The target is an iron-sulfur cluster assembly accessory protein from a Gammaproteobacteria bacterium.

Target sequence: MLTITADAAAFIRQSAEQGNAQGLSLRVAAQRKESGEIEYAIGFDEATDDDIEFKTADVKVIVSPVYADLLQNCVMDYAEITPGERRIIFMNPNDPAYVPPTNVSGDVPQK

Starting nanobody, numbered sequentially along the chain: QVQLVESGGGLVQPGRSLRLSCAASGYTLSFSSLAWYRQAPGKQRELVASIFIRGSTSYADSVKGRFTISRDNGKNTVYLQMNSLKPEDTAVYYCNVILEDYWGQGTQVTVSS

Predicted starting complex, target first:
């Protein structure tokens, strides 16, 4: 199951207002690349009958069953990757590019 | 590396049409929501039109019925068809991937008699 932090949920709701998408759901898409890494896409969309629909952090989310397993235990956050710059990031144990937080100092989010 | 490149702007007379294009490289637009924004000199950037992943659209009141946003996933390109242009439509037009900080450099549209 994909989850969304409070910071990401707030940013998503603000983006929906600014893009005039408040009646839509957040679509989260994922695709495994040839490298084995996962490529993500996010946007606003209407749900179809084939979508998996759920609500997390008061955000309506849709994913396709075709790639839902790639998002299992993934956490979507909205975080500062460099001073003054924030982006949506995916903390996804299914993605070989993901390095989970450790006790090692200097483990800082990157753009 | 993600790049968005707008084109199709120009100088036109009121009442005429233009079609803007935004071509993407390094990013697949088919799974994205996209918007056109415009910014006139001395004004804040404003939303013009949005297209969402499965093709539903939204428009600013000032352009409804005159402008149409569309997408060609085969060309990885989003378009803005601008009909019945008015001097008030004069601005630099930018395309943007919603929920991402990917912006083009903009294309100038000037509507003048």
């Amino acid at each position: 199951m994909l989850t969304i932090t409070a910071d990401a949920a707030a940013f998503i709701r603000q983006s929906a207002e600014q893009g005039n998408a408040q009646g839509l759901s957040l679509r989260v898409a994922a695709q495994r690349k040839e490298s084995g890494e996962i490529e993500y896409a996010i946007g606003f969309d209407e749900a179809t009958d084939d979508d998996i629909e759920f609500k997390t952090a008061d955000v309506k989310v849709i994913v396709s069953p075709v790639y839902a397993d790639l998002l299992q235990n993934c956490v979507m956050d909205y975080a500062e990757i460099t001073p003054g710059e924030r982006r949506i990031i995916f903390m996804n144990p299914n993605d070989p590019a993901y390095v989970p937080p450790t006790n090692v100092s200097g483990d800082v989010p990157q753009k | 590396q993600v790049q968005l490149v707008e084109s199709g702007g120009g100088l036109v007379q009121p009442g005429r049409s233009l079609r803007l294009s935004c071509a993407a490289s390094g990013y697949t637009l088919s799974f994205s929501s996209l918007a056109w924004y415009r910014q006139a000199p001395g004004k804040q950037r404003e939303l013009v039109a949005s297209i969402f992943i499965r093709g539903s659209t939204s428009y600013a009141d000032s352009v409804k019925g005159r402008f149409t946003i569309s997408r060609d996933n085969g060309k990885n390109t989003v378009y803005l068809q601008m009909n019945s242009l008015k001097p008030e439509d004069t601005a630099v037009y930018y395309c943007n991937v919603i929920l991402e900080d990917y912006w083009g450099q903009g294309t100038q549209v000037t509507v003048s008699s």

All structures here are models, and each effect comes from comparing computed interfaces rather than from an experiment.

The first mutant is S33D+F52W. In the starting nanobody, S33 in CDR1 hydrogen bonds to the backbone of target F44, while F52 in CDR2 rests against target A21, L24 and F44. The pair is predicted to weaken binding greatly, and no reliable binding arrangement emerges. A charged aspartate may suit the serine's site poorly, or tryptophan may be too large for the phenylalanine's, but their effects cannot be separated. The starting design remains the current lead.

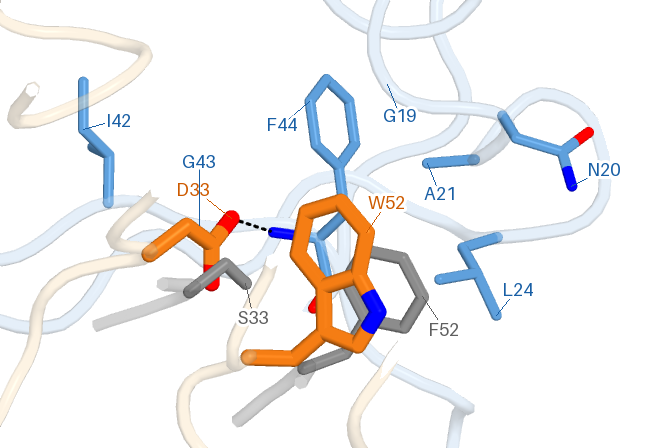
S33D+F52W near target A21, L24 and F44, with old side chains in gray, new ones in orange and target residues in blue. These views use one predicted model apiece and draw its polar contacts as dashes; the discussion ignores those that don't recur across predictions.

I98V shortens a CDR3 isoleucine that lies against target F44. This mutant underperforms in silico and is dropped. The model cannot place it with confidence, so its contacts are unknown. Valine has one carbon fewer and may not reach far enough to cover the aromatic ring.

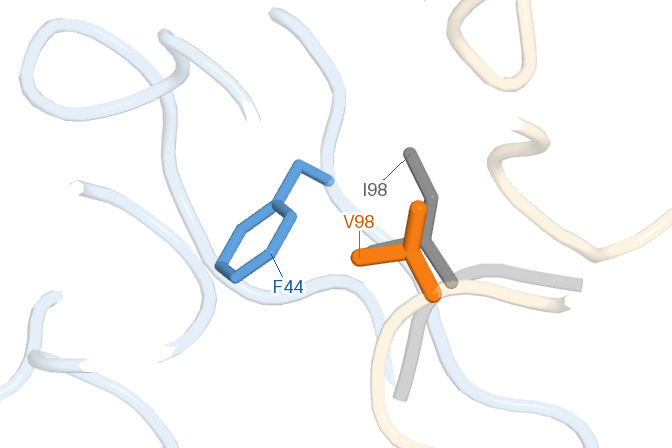
I98V beside target F44.

R54S replaces a CDR2 arginine with mixed interactions. It touches target D45 and T48 and forms both a salt bridge and a backbone hydrogen bond with D45, but it also sits near the positive charge of target R27. The mutation is predicted to strengthen binding, and the mutant becomes the current lead. Serine keeps the backbone hydrogen bond and gives up the rest. Relief from repulsion by R27 probably outweighs the lost salt bridge, which shows why a charge pair must be judged together with its neighbors.

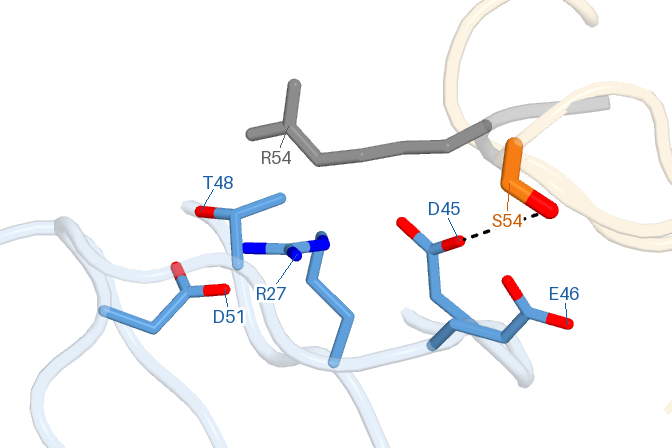
R54S with target R27, D45 and T48.

Next comes S32W+L99V. Binder S32 only grazes target I42, whereas L99 in CDR3 nestles among target I12, S15, I42, G43 and F44. In silico, the mutant underperforms the current lead by a wide margin, and its placement is uncertain. Valine could leave a gap in a largely hydrophobic pocket, and tryptophan could crowd CDR1. Either might account for the result.

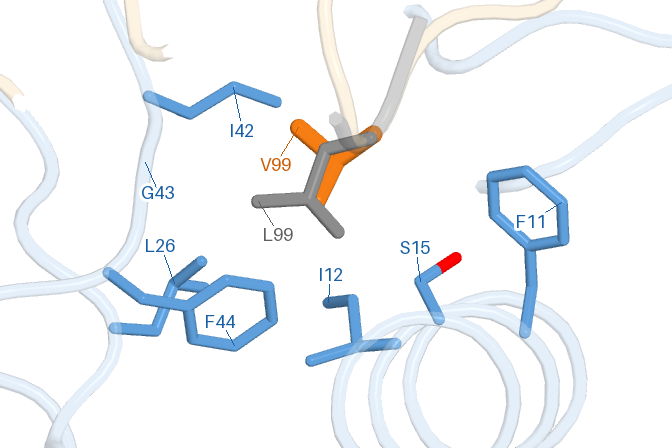
The L99V mutation of this pair, among target I12, S15, I42, G43 and F44.

F31L changes a CDR1 phenylalanine that, in the current lead, makes only glancing contact with target A41, I42 and G43. Predicted binding is essentially unchanged, so F31 stays. The leucine settles against A41, suggesting that this position can do without an aromatic ring.

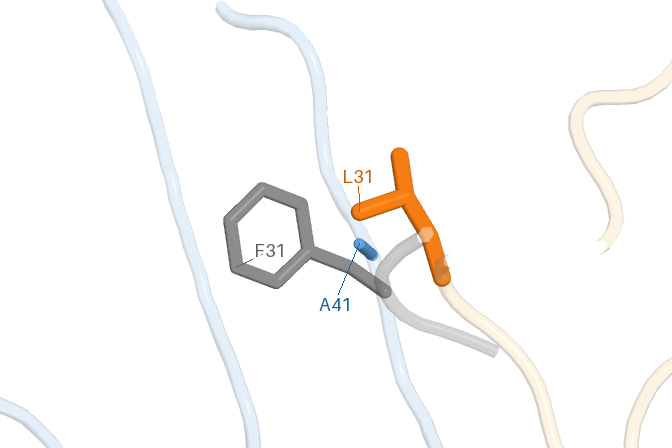
F31L next to target A41.

I53V trims a CDR2 residue that contacts target R27, G43, F44 and D45 and shares a backbone-to-backbone hydrogen bond with F44. The mutant performs on a par with the current lead in silico and is not adopted. Valine loses the R27 contact but keeps the others, and a salt bridge appears elsewhere between binder E100 and target R87. The backbone bond may matter more here than the length of the side chain.

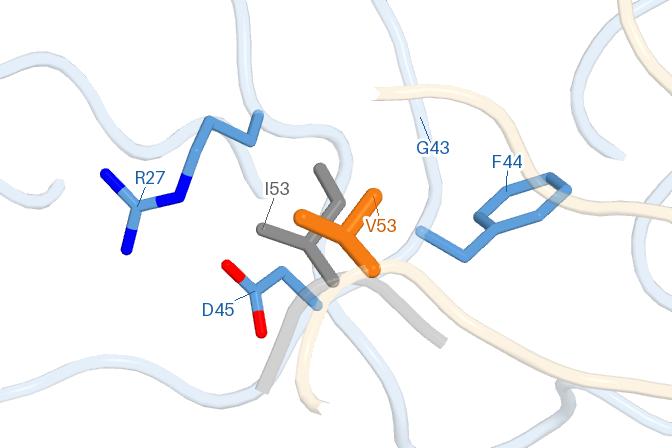
I53V with target R27, G43, F44 and D45.

S33I swaps the serine that hydrogen bonds to the backbone of target F44 for a branched hydrophobic residue. A large weakening of binding is predicted, and the model finds no dependable pose. Isoleucine has no hydroxyl and takes up more room, so it probably both removes the bond and obstructs a close approach to the target strand. Serine is retained.

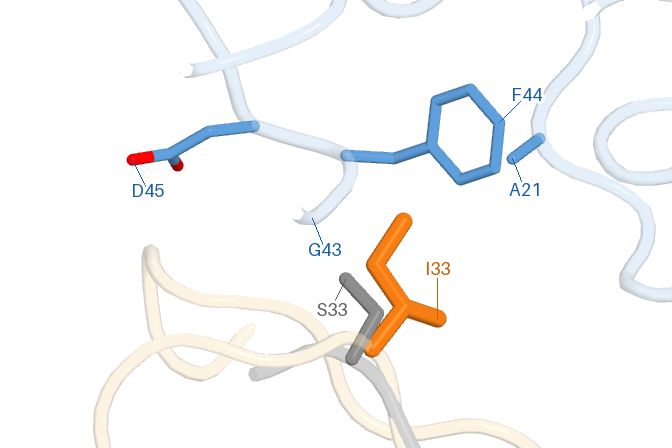
S33I laid onto the earlier design's pose, near target G43, F44 and D45.

S54V+S56T alters two CDR2 serines: S54 has a backbone hydrogen bond with target D45, and S56 just brushes target E46. The combination underperforms in silico and is set aside. Both local contacts survive, but framework residue Y37 of the binder loses its hydrogen bond to the backbone of target Q18. The added branching may shift how the nanobody sits, although the contacts do not reveal which mutation is responsible.

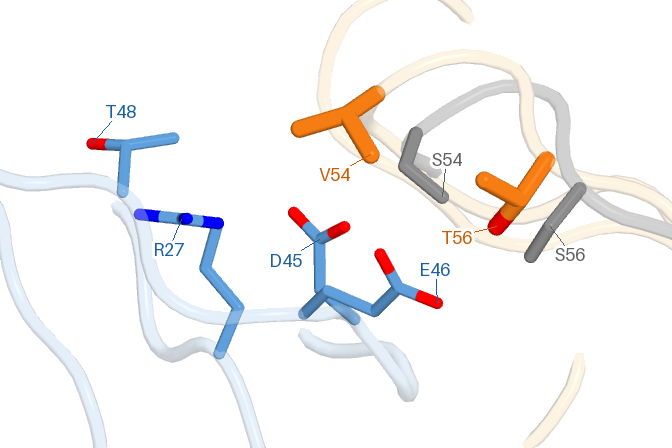
S54V+S56T near target D45 and E46.

L99N puts a polar amide in place of the leucine surrounded by target I12, S15, I42, G43 and F44. This is predicted to weaken binding sharply, with no trustworthy model of the complex. Asparagine is close to leucine in size, so polarity is the likely problem: burying an amide is costly unless it finds hydrogen-bond partners. L99 stays.

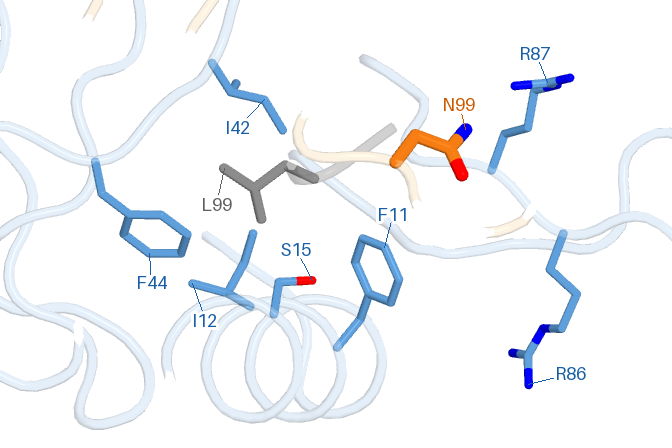
L99N among target F11, I12, S15, I42 and F44.

S56F introduces an aromatic ring where the binder's serine lightly touches target E46. The mutant underperforms the current lead in silico and is not kept. Phenylalanine still only skims E46, while two hydrogen bonds disappear, from binder Y37 to the backbone of target Q18 and from binder S58 to target N20. Bulk here seems to disturb other parts of the interface without adding useful packing.

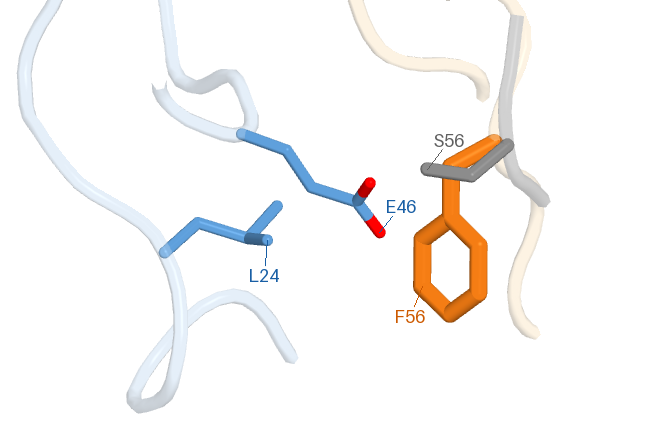
S56F with target L24 and E46.

S54G+L99F removes the side chain from the serine whose backbone bonds to target D45, and enlarges the leucine in the pocket by target I12, I42 and F44. Together they are predicted to weaken binding severely, and the nanobody cannot be positioned reliably. Glycine might loosen CDR2, or phenylalanine might overfill the pocket. This mutant alone cannot distinguish the two.

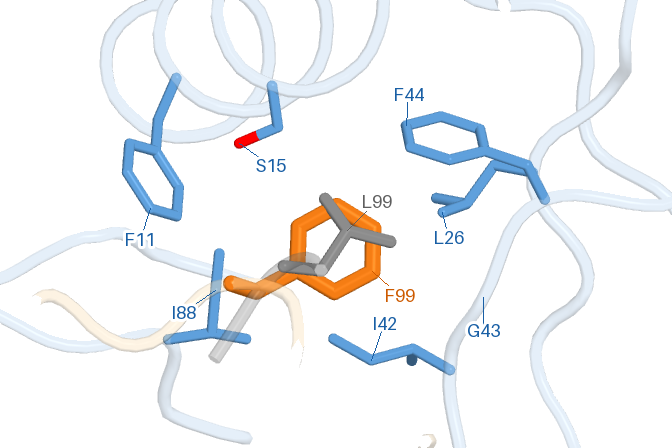
The L99F mutation of this pair, with target F11, S15, L26, I42 and F44.

S32A takes the hydroxyl off the CDR1 serine that grazes target I42. It makes no appreciable difference in silico, and the current lead stands. Alanine has no persistent contact with the target, so the serine's light touch apparently contributes little.

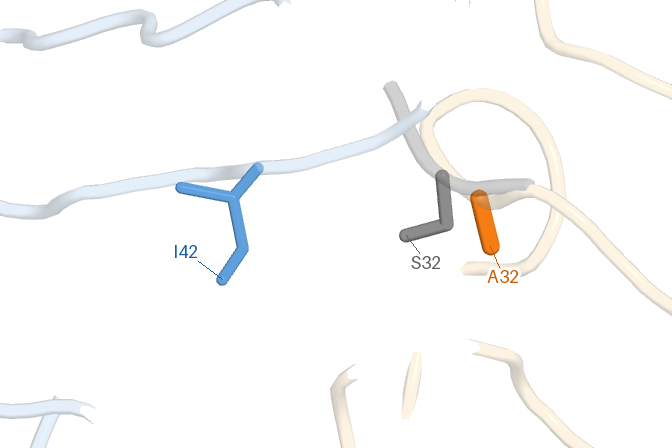
S32A near target I42.

L99F now appears by itself, replacing the leucine that contacts target I12, S15, I42, G43 and F44. It underperforms heavily in silico, again without a credible pose, and is discarded. L99F is therefore enough to produce a loss like the one seen with S54G+L99F. Alongside L99N, this suggests that the pocket selects for shape as well as hydrophobicity, and that a rigid ring fits it poorly.

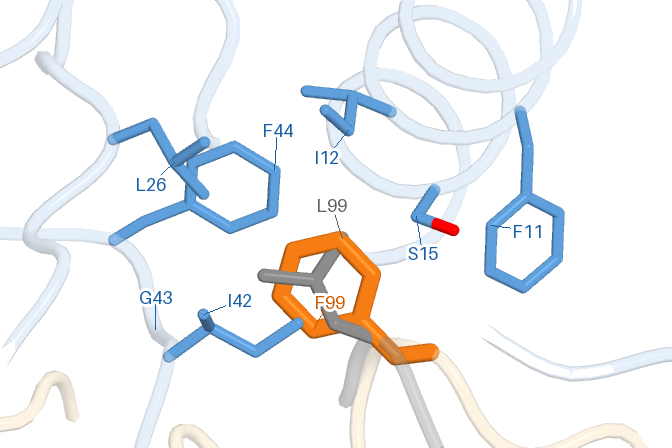
L99F among target I12, S15, I42, G43 and F44.

I98M exchanges the isoleucine against target F44 for a longer, unbranched side chain. The mutant outperforms the current lead in silico and takes its place, carrying R54S with it. Methionine keeps the F44 contact and also reaches G19 on a target helix. Reach and flexibility plausibly let it span the space between helix and strand, which agrees with the poorer showing of the shorter valine.

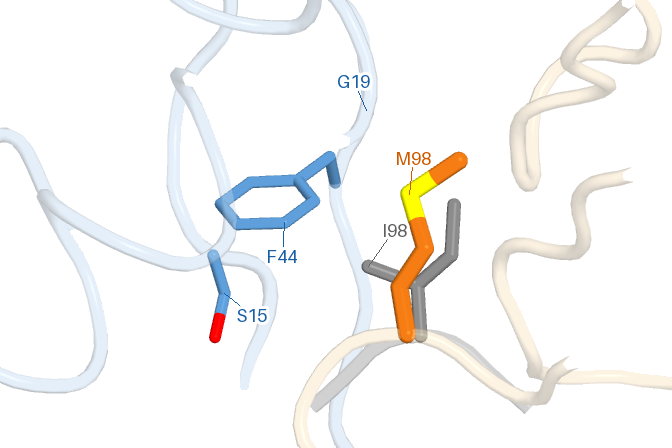
I98M with target S15, G19 and F44.

In I53T+S56G, the binder gives up the isoleucine that lies along target R27, G43, F44 and D45 and the serine that brushes target E46. Binding is predicted to strengthen, and both mutations join the current lead. T53 keeps the backbone-to-backbone bond with F44, adds a further hydrogen bond to that backbone and still touches D45. G56 makes no lasting contact, while binder S54 now hydrogen bonds to D45 through its side chain. Threonine resembles the valine that made no difference, but offers a hydroxyl suited to an exposed strand edge. Glycine may help the loop settle, so neither mutation can take sole credit.

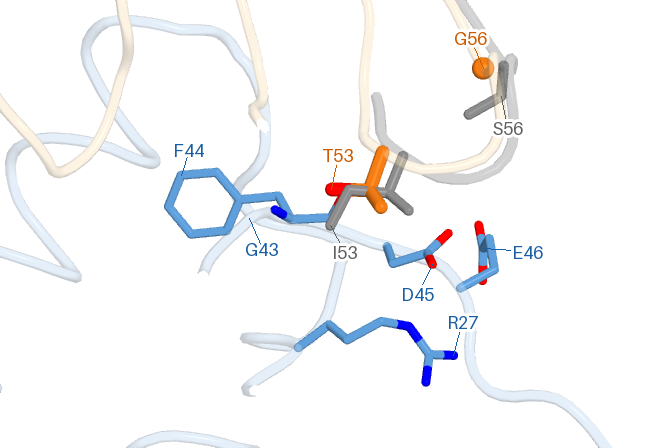
I53T+S56G with target R27, F44, D45 and E46.

M98I restores isoleucine where the binder's methionine spans target G19 and F44, this time with T53 and G56 present. The reversion underperforms dramatically in silico, so methionine stays. Isoleucine contacts target S15 and F44 but no longer G19, and elsewhere binder S58 comes to rest against target N20. The result supports the inference that reaching G19 matters, and shows that the CDR2 mutations have not made methionine dispensable.

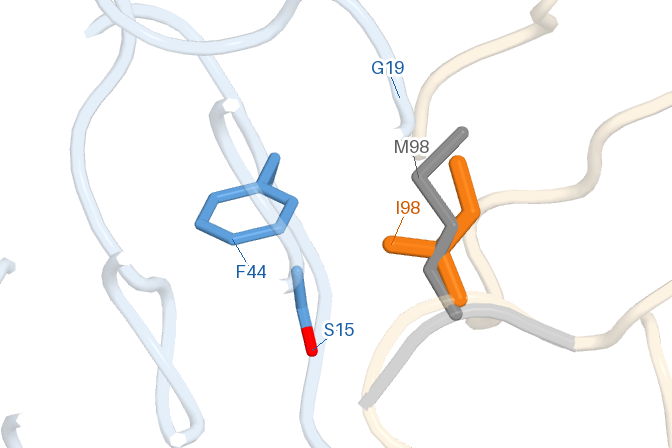
M98I with target S15, G19 and F44.

S33Y+E100W places large aromatics at two binder positions: S33, which hydrogen bonds to the backbone of target F44, and E100 in CDR3, whose backbone bonds to target R87. The pair is predicted to weaken binding drastically and is rejected. The nanobody shifts, leaving Y33 against target G43 and W100 without a stable contact. Binder Y37, S50 and T53 lose hydrogen bonds to the backbones of target Q18, G19 and F44, respectively. Binder L99 picks up target F11, but binder D101 moves near the like charge of target E85. Tyrosine wedging the surfaces apart would fit the S33I result, although E100W may also contribute.

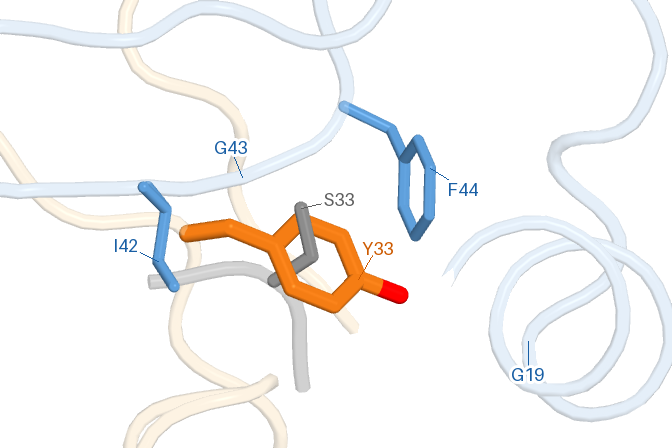
The S33Y mutation of this pair, near target G19, I42, G43 and F44.

The best design overall carries I53T+R54S+S56G+I98M. It far outperforms the starting nanobody in silico, and its interface is modelled with confidence.

Final sequence: QVQLVESGGGLVQPGRSLRLSCAASGYTLSFSSLAWYRQAPGKQRELVASIFTSGGTSYADSVKGRFTISRDNGKNTVYLQMNSLKPEDTAVYYCNVMLEDYWGQGTQVTVSS

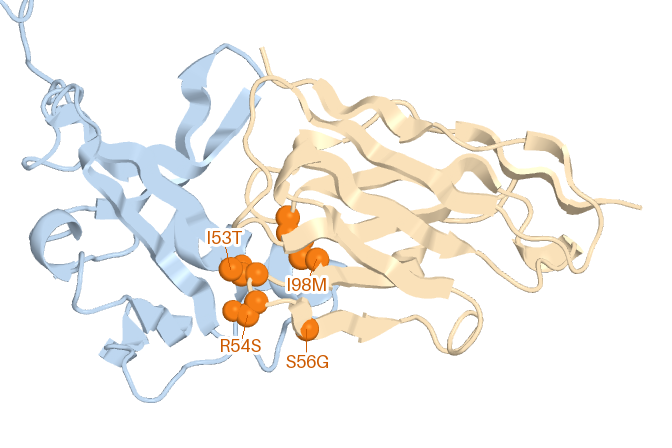
The final complex, with the target in pale blue, the binder in pale orange and side chains that differ from the start as orange spheres.

The predictions favor a binder that combines fitted hydrophobic packing around target F44 with hydrogen bonds to the target's backbone. Leucine at binder position 99 fills the pocket lined by target I12, S15, L26, I42, G43 and F44, and a long, flexible methionine at 98 bridges target G19 and F44. Binder F52 covers target A21, L24 and F44, though it was never varied alone. Along the target strand, small hydroxyl-bearing residues are favored: binder S33 and T53 for the backbone of F44, and S54 for D45. Binder Y37, S50 and S58 add hydrogen bonds to target Q18, G19 and N20, while binder E100 and Y102 meet target R87.

Binder position 56 appears best kept small, whereas 31 and 32 tolerate modest trimming. The models argue against bulk at 33 or 56, a positive charge at 54 beside target R27, shorter branched side chains at 98, and a polar or aromatic replacement for L99.